# Swaps in a minibinder against RsfS

The target is the ribosomal silencing factor RsfS from Bacteroidota.

Target sequence: MNQRLDVIVDAMQDIKAKNIVKIDLRKLTDRPTDFFVVCEGESVTQVASIADNIQMRLKRELSEHPKSVNGGLVAKWVCLDYFDTIIHVFYPETRAFYELEDLWSDGEFTTYEDV

Starting binder: MRYLRIFAEEARKLVEEYSKKLGLEIRLIVALKADPKFARIAVIVRTEERIFFKLIPKFKKTEEVEKKVADELMKFVKEALEELEAEQ

Predicted complex (target, then binder):
Amino acid sequence: MNQRLDVIVDAMQDIKAKNIVKIDLRKLTDRPTDFFVVCEGESVTQVASIADNIQMRLKRELSEHPKSVNGGLVAKWVCLDYFDTIIHVFYPETRAFYELEDLWSDGEFTTYEDV
Amino acid sequence: MRYLRIFAEEARKLVEEYSKKLGLEIRLIVALKADPKFARIAVIVRTEERIFFKLIPKFKKTEEVEKKVADELMKFVKEALEELEAEQ
């Protein structure tokens, strides 16, 4: 678990993702998954690059593939489903518009430094 | 929030019907937070291999807006279930 989450965060940092947040949902009764990992890219192209790098790193280092991917090359919001972890890569205005973190504010939040 | 409660009840019944029809375990998660003026809601339909995720931007808790949100969410659930059916 820690190994997967560490790879995800490092892969986000590789592409200079900003405002990386992990939300631990495991104490919530009716949760969609165990963890959300959320970040943003400053352009639609960077959003796609962050998402691609996460997938590449998880495949190469841990032999893990997503159950599903929602969003495309021009998406302002990409959702990567790894079953017990769902990764959200947003364009900044899209993140602010939806306020996903506020909806799961009862989870346990960890913020990560930009590199 | 009468309309969102009705939505949740109807959506759960519809998900159960599709789950039985398709022989799939289909989970419906409805996450709702509200204060006196505003509400936030997300609806997730997921199976072992698929996730359908709908997040509504924060909205005012008026009857008109709430009904509109409930209708939009029911459409989302129906479309997700129909897509699952088409994949079978």
């Amino acid at each position: 678990m820690n190994q997967r989450l560490d790879v995800i965060v490092d892969a986000m940092q590789d592409i200079k993702a900003k405002n990386i947040v992990k939300i631990d949902l495991r104490k919530l009764t009716d949760r969609p998954t165990d963890f959300f990992v959320v970040c943003e890219g400053e352009s639609v192209t960077q959003v796609a690059s962050i998402a691609d790098n996460i997938q590449m790193r998880l495949k190469r280092e841990l032999s893990e593939h997503p159950k599903s991917v929602n969003g495309g090359l021009v998406a302002k919001w990409v959702c990567l489903d790894y079953f017990d972890t769902i990764i959200h890569v947003f364009y900044p205005e899209t993140r602010a518009f939806y306020e996903l973190e506020d909806l799961w504010s009862d989870g346990e939040f960890t913020t990560y430094e930009d590199v | 929030m009468r309309y969102l409660r009705i939505f949740a009840e109807e959506a759960r019944k519809l998900v159960e019907e599709y789950s039985k029809k398709l022989g799939l375990e289909i989970r419906l998660i409805v996450a709702l937070k509200a204060d006196p003026k505003f509400a936030r809601i997300a609806v997730i339909v997921r199976t072992e291999e698929r996730i359908f995720f709908k997040l509504i931007p924060k909205f005012k808790k008026t009857e008109e807006v709430e009904k509109k949100v409930a209708d939009e969410l029911m459409k989302f659930v129906k479309e997700a279930l129909e897509e699952l059916e088409a994949e079978q």

All structures and outcomes here are model predictions, so experiments might show something different.

## Strand 2 and the loop after it

What does R40->I + I44->R do to the starting binder, our first reference? On strand 2, R40 forms salt bridges with target E99 and D102, while I44 rests against target P32 and W104.

The design scores far below the reference, with no reliable bound pose. It probably suffers from losing a charge pairing, from pushing a charge into a nonpolar patch, or both.

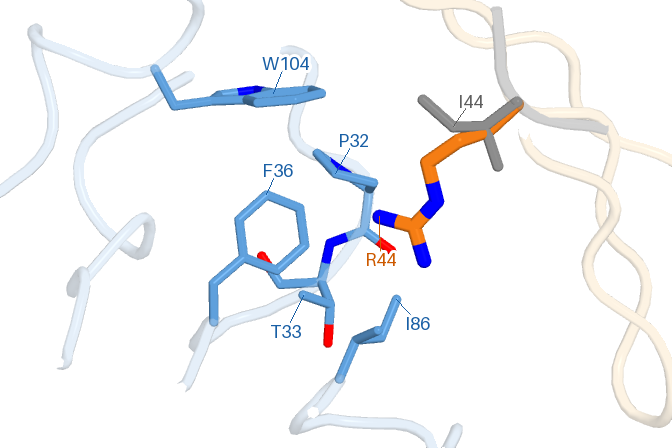
I44->R laid onto the reference pose, with the old side chain gray, the new one orange, and target residues including P32, F36 and W104 blue. Throughout, dashed lines are the polar contacts of just the one model drawn; the discussion ignores those that don't recur across predictions.

How does R46->E + E49->I fare? R46, on strand 2, hydrogen-bonds to the backbone of target P32 and pairs with D81. Loop residue E49 only grazes target K67 and S68.

It scores below the reference. E46 now pairs with target K67, which also bonds to the backbone of binder T47, while binder I51 loses target I86. Placing an acid near the target's D81 may outweigh those gains.

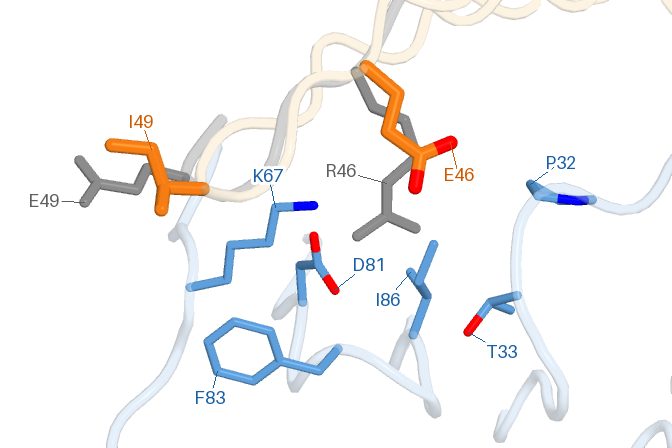
R46->E + E49->I beside target P32, K67, D81 and I86.

## Helix 1 and strand 1

Does A8->E + L28->R matter? Neither A8 in helix 1 nor L28 in strand 1 has a lasting contact with the target.

This design scores above the reference and replaces it. The new side chains make no steady contact either, but binder I29 now meets target D30 and binder E49 pairs with target K67. Binder F53 loses target W77 and L100. Any effect seems indirect, and the contacts do not explain it.

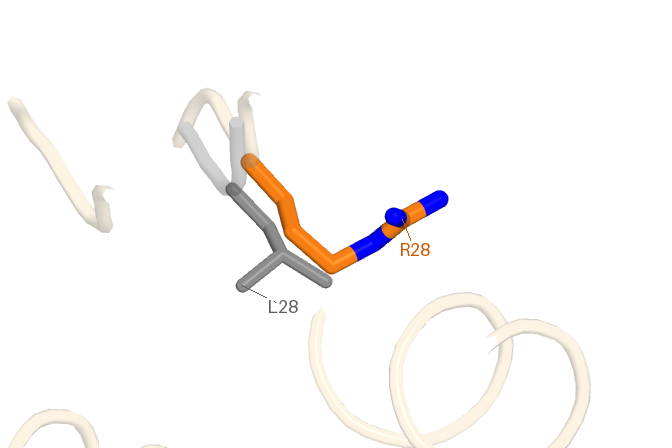
L28->R, with no target residue near enough to draw.

## Across the sheet

What follows from A31->Q + I51->L? A31, on strand 1, touches target W104, and I51, on strand 3, lies against target D81 and I86.

The pair scores above the reference, so both swaps carry forward. Q31 contacts target L103 and W104 and hydrogen-bonds to the L103 backbone, while L51 keeps the same partners. Glutamine's reach and amide group offer a plausible reason, though leucine's shape may also contribute.

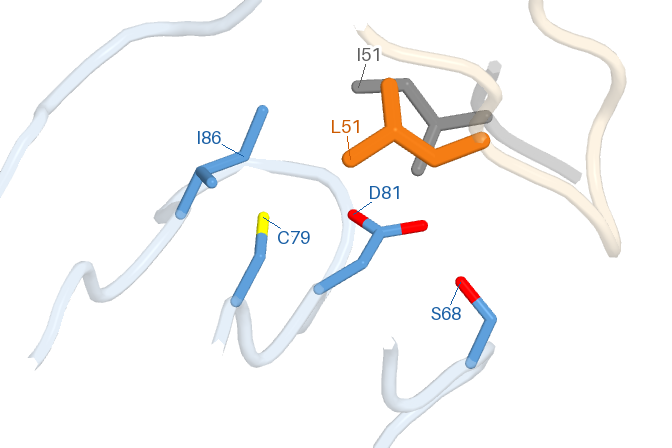
I51->L beside target S68, C79, D81 and I86.

Where does K33->R + L51->Y land? On strand 1, K33 touches target L103, hydrogen-bonds to S105 and pairs with D106. L51 sits against target D81 and I86.

It scores far below the reference. R33 keeps target S105 and D106 but trades L103 for D102, and Y51 adds target C79. Binder F53 exchanges target F36 for L100. The bulky tyrosine may unsettle the packing along strand 3, but its effect cannot be separated from the arginine's.

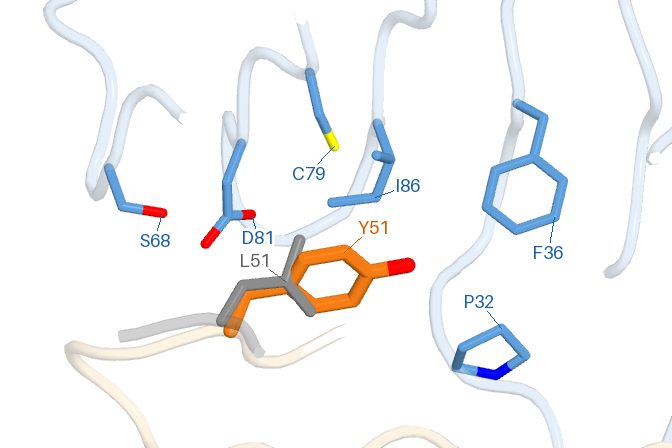
L51->Y among target F36, C79, D81 and I86.

How does the interface respond to Q31->Y + I44->W? Q31 contacts target L103 and W104, bonding to the L103 backbone, and I44 meets target P32 and W104.

The result scores far below the reference. Y31 replaces the backbone bond with one to target D106, and W44 reaches target F36. Binder F53 gains target C79 but loses F36, H88 and W104, suggesting that the added rings crowd it out of its site.

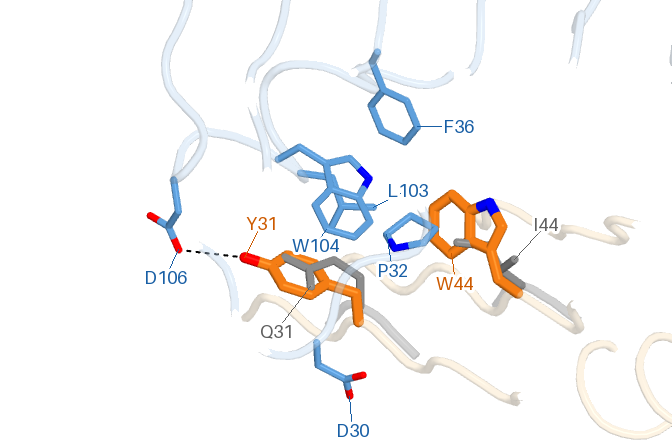
Q31->Y + I44->W near target P32, F36, L103, W104 and D106.

What about R46->L + E48->D? R46 bonds to the backbone of target P32, pairs with D81 and leans on F83. Loop residue E48 just brushes target K67 and F83.

This design scores about level with the reference, which stays. L46 retains only nonpolar contact with target P32, D48 remains peripheral, and binder E49 loses its salt bridge to target K67. The arginine's polar contacts appear dispensable, perhaps because water competes for them.

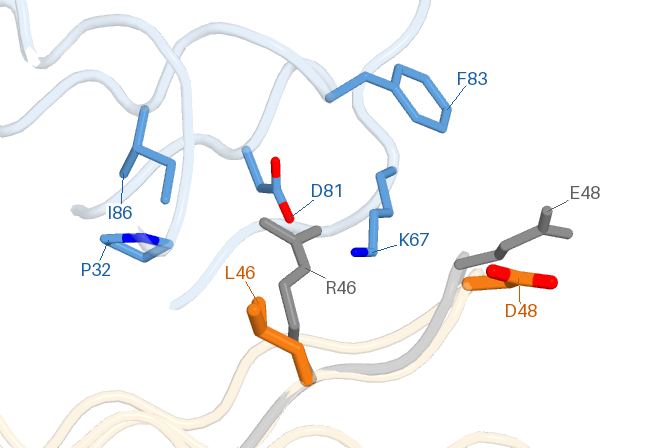
R46->L + E48->D beside target P32, K67, D81 and F83.

Does Q31->P + L55->I shift the balance? Q31 has its backbone bond to target L103, while L55, on strand 3, nestles among target W77, Y98 and L100.

The design scores about the same as the reference and is not kept. P31 lacks the hydrogen bond but still touches target L103 and W104, and I55 keeps leucine's partners. Preserved nonpolar contact may be enough, or the swaps may offset each other.

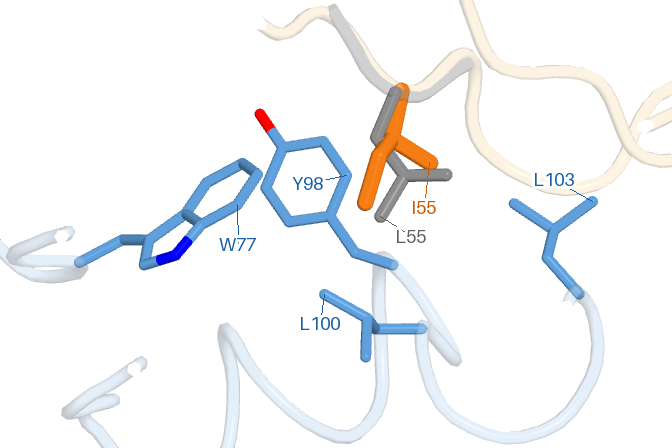
L55->I among target W77, Y98, L100 and L103.

## The loops and neighboring strands

What happens with I41->A + E48->Y? I41, on strand 2, hardly reaches target L103, and E48 only skims target K67 and F83.

The design scores far below the reference and cannot be placed confidently on the target. Such faint contacts do not explain the drop. One possibility is that position 41 needs nonpolar bulk to support the binder's own fold.

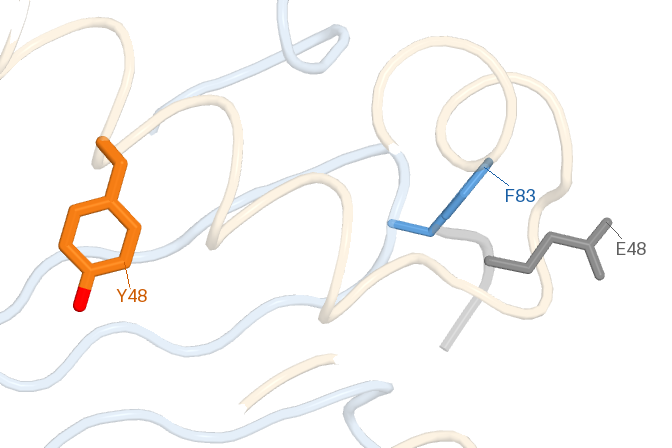
E48->Y laid onto the reference pose near target F83.

How does T47->V + P57->L compare? Both sit in loops, T47 just within reach of target F83 and P57 against target F97 and Y98.

It scores far below the reference, and no dependable pose emerges. Proline's rigid ring may shape its loop to meet the target's aromatic pair, although losing threonine's hydroxyl could also matter.

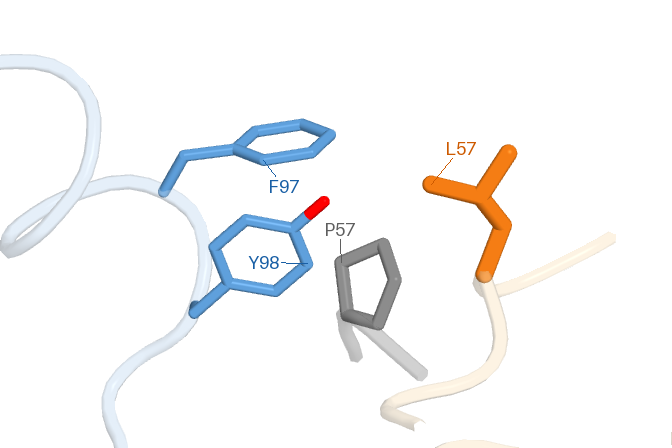
P57->L laid onto the reference pose beside target F97 and Y98.

What is the effect of I41->R + L55->K? I41 grazes target L103, and L55 contacts target W77, Y98 and L100.

Together they score far below the reference, leaving the pose uncertain. Lysine would bring charge into a hydrophobic patch of the target, and arginine may disturb the binder's fold. Either could account for the result.

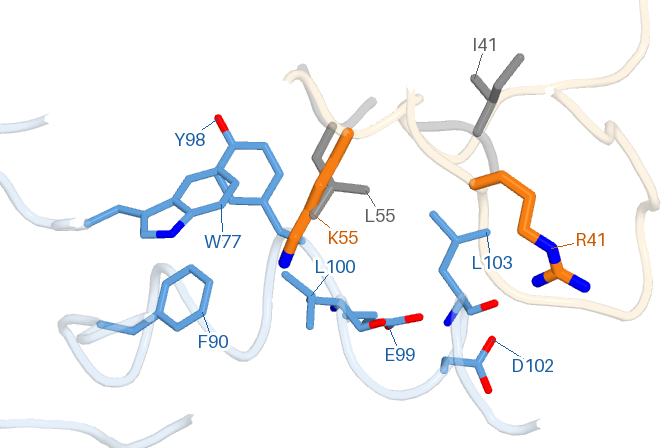
I41->R + L55->K laid onto the reference pose near target W77, Y98, L100 and L103.

And K33->W + P57->I? K33 engages target L103, S105 and D106, while P57 lies against the rings of target F97 and Y98.

This pair scores far below the reference, with no trustworthy pose to inspect. Losing proline is again a plausible cause, and a large indole may fit poorly at the target's polar edge.

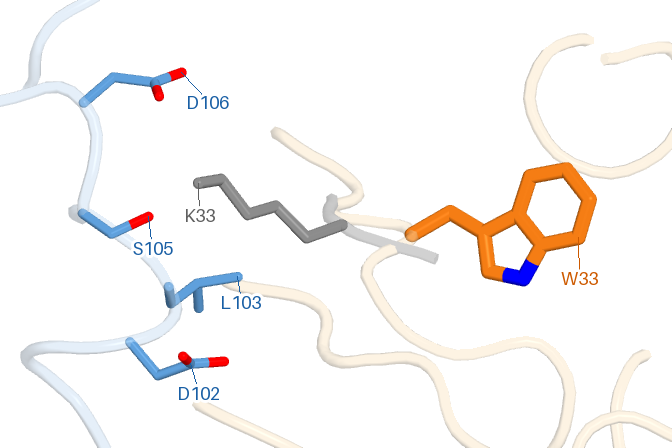
K33->W laid onto the reference pose near target D102, L103, S105 and D106.

What comes of I41->V + L55->A? I41 is marginally in contact with target L103, and L55 lies among target W77, Y98 and L100.

The design scores roughly even with the reference, which is retained. V41 stays marginal, A55 still touches target W77 and Y98, and binder F53 picks up the released target L100. Both positions seem to accept these smaller nonpolar groups, perhaps helped by that compensation.

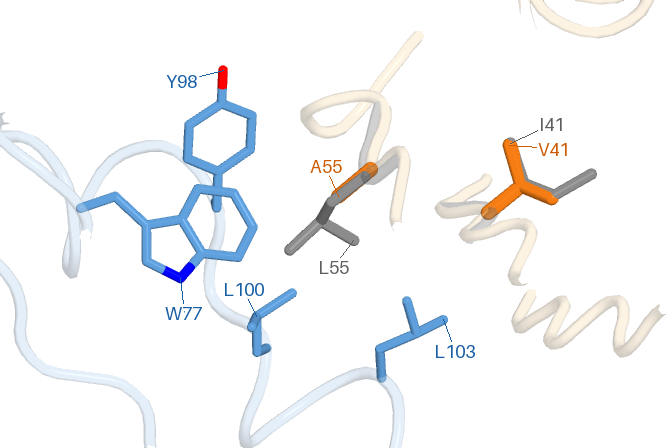
I41->V + L55->A beside target W77, Y98, L100 and L103.

How does Q31->F + P57->V turn out? Q31 meets target L103 and W104, with a bond to the L103 backbone, and P57 meets target F97 and Y98.

It scores far below the reference, without a convincing pose. The loop may miss proline's constraint, or a ring at 31 may crowd the interface.

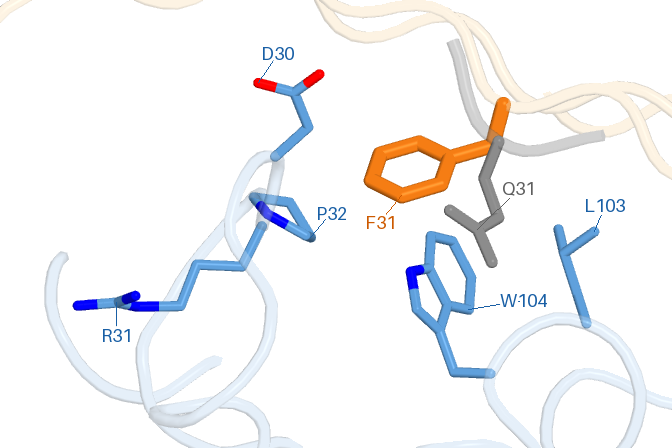
Q31->F near target P32, L103 and W104.

What does I29->N + P57->M change? I29, on strand 1, rests against target D30, and P57 against target F97 and Y98.

This one scores below the reference. N29 hydrogen-bonds to target W104 and the D30 backbone, and M57 keeps proline's partners. Binder R40 gains bonds to the target backbone, but binder Q31 and R46 lose theirs to L103 and P32, and binder K33 loses target D106. Flexible methionine may fit at 57 more readily than branched residues, though neither swap is isolated.

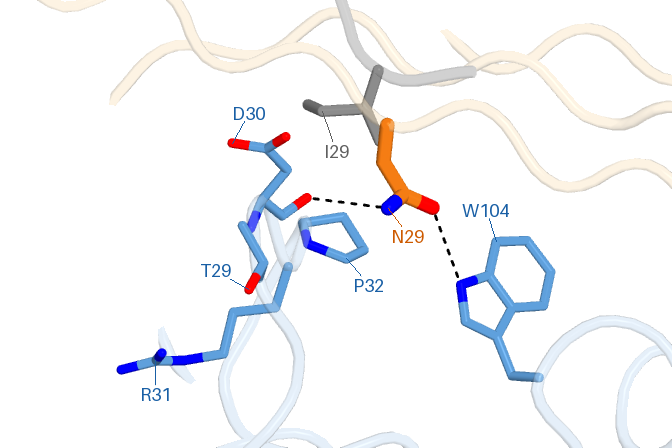
I29->N beside target D30, P32 and W104.

## Strand 3 and strand 1

Where does L51->S + F53->L leave the binder? L51 contacts target D81 and I86, and its strand 3 neighbor F53 sits among target F36, W77, H88 and W104.

The design scores far below the reference. S51 only skims target S68, D81 and I86, and L53 scarcely reaches target C79 and H88. The smaller side chains probably leave this largely nonpolar surface poorly covered.

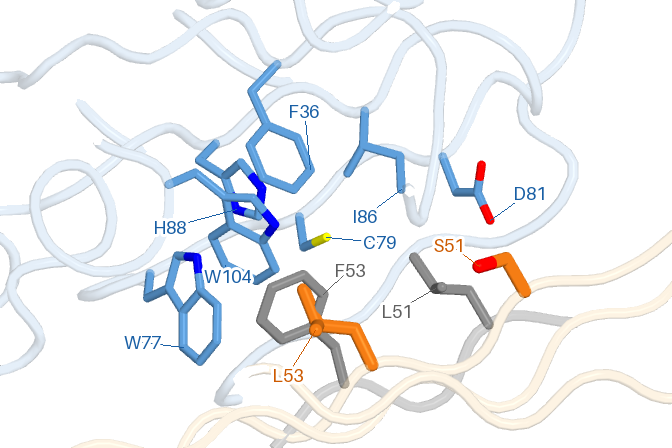
L51->S + F53->L facing target F36, W77, I86, H88 and W104.

Does L32->V + I41->L make a difference? L32 on strand 1 and I41 on strand 2 each lightly brush target L103.

It scores on a par with the reference and is set aside. Both new residues remain at the fringe, while binder R40 adds target L103 and binder F53 adds target L100. Similar aliphatic side chains likely preserve the sheet.

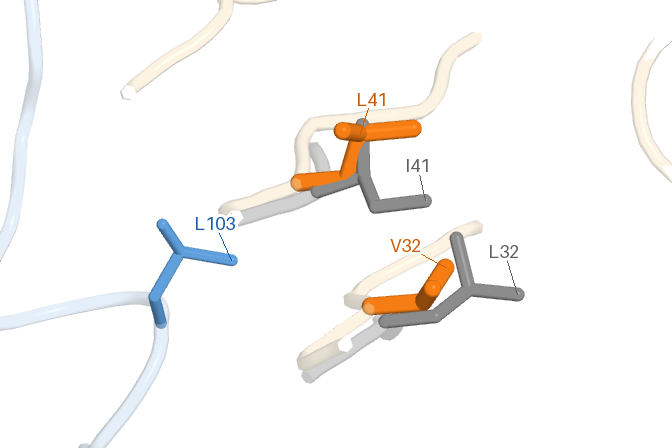
L32->V + I41->L near target L103.

What results from K33->T + E49->D? K33 touches target L103, bonds to S105 and pairs with D106. E49 forms a salt bridge with target K67.

The design scores about level, so the reference stands. T33 keeps only target L103, and D49 loses the salt bridge. Binder R40 and L55 both gain contact with target L103. That packing may compensate, or these charge pairs may contribute little.

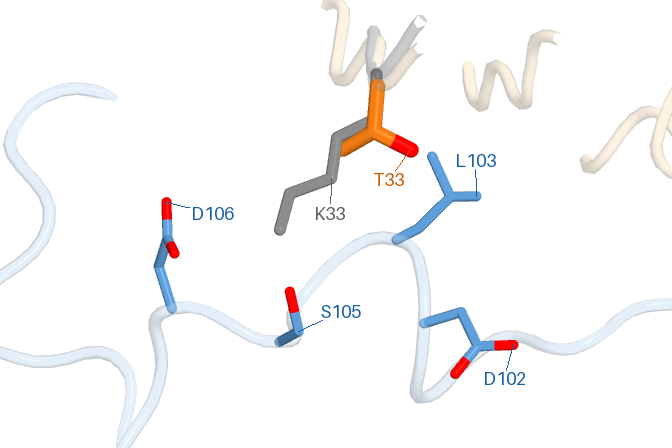
K33->T beside target D102, L103, S105 and D106.

How does R28->L + L55->I fare? R28, on strand 1, has no stable target contact, and L55 touches target W77, Y98 and L100.

This design scores above the reference and takes its place. The restored L28 grazes target D30, and I55 keeps leucine's partners and adds target L103, which binder R40 also gains. Isoleucine suits strands and may fit this patch more snugly. However, it brought no net gain alongside Q31->P, so the credit remains uncertain.

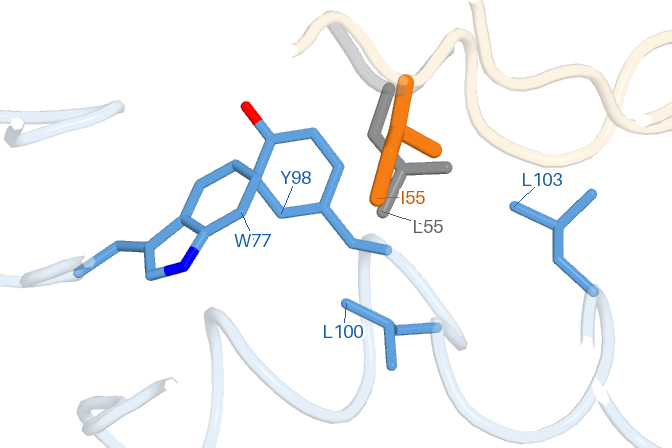
L55->I against target W77, Y98, L100 and L103.

## The whole interface

The best design overall: MRYLRIFEEEARKLVEEYSKKLGLEIRLIVQLKADPKFARIAVIVRTEERLFFKIIPKFKKTEEVEKKVADELMKFVKEALEELEAEQ

It carries A8->E + A31->Q + I51->L + L55->I, scores far above the starting binder, and has a confidently predicted interface.

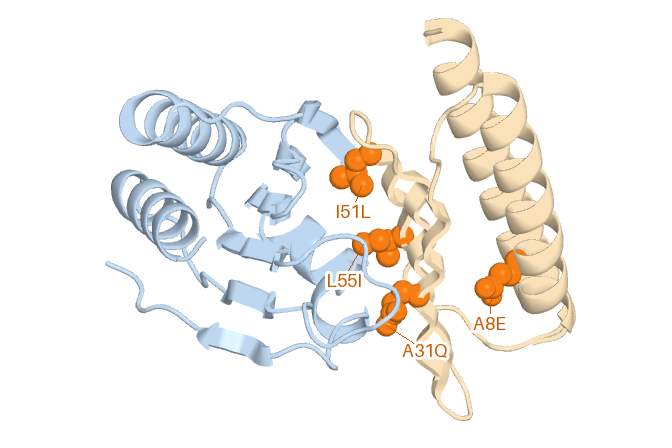
The final complex, with the target pale blue, the binder pale orange, and side chains that differ from the start as orange spheres.

## What RsfS wants from a binder

The predictions favor a sheet with a closely fitted nonpolar center. Binder F53 supplies a ring for target F36, W77, H88 and W104. Around it sit medium aliphatic side chains: I44 on target P32 and W104, L51 on target D81 and I86, and I55 on target W77, Y98, L100 and L103. Proline is favored at binder 57, against target F97 and Y98, and glutamine at 31 can reach the target's L103 backbone. Binder 41 accepts isoleucine, valine or leucine.

At the rim, the salt bridges from binder 33, 46 and 49 appear optional for predicted binding. Binder R40, facing target E99 and D102, is safer kept.

Because the swaps come in pairs, each preference is an inference. On the binder, the predictions discourage large rings at 31, 44 and 51, positive charge at 41, 44 and 55, an acid at 46, shrinking 51 and 53 together, and replacing P57.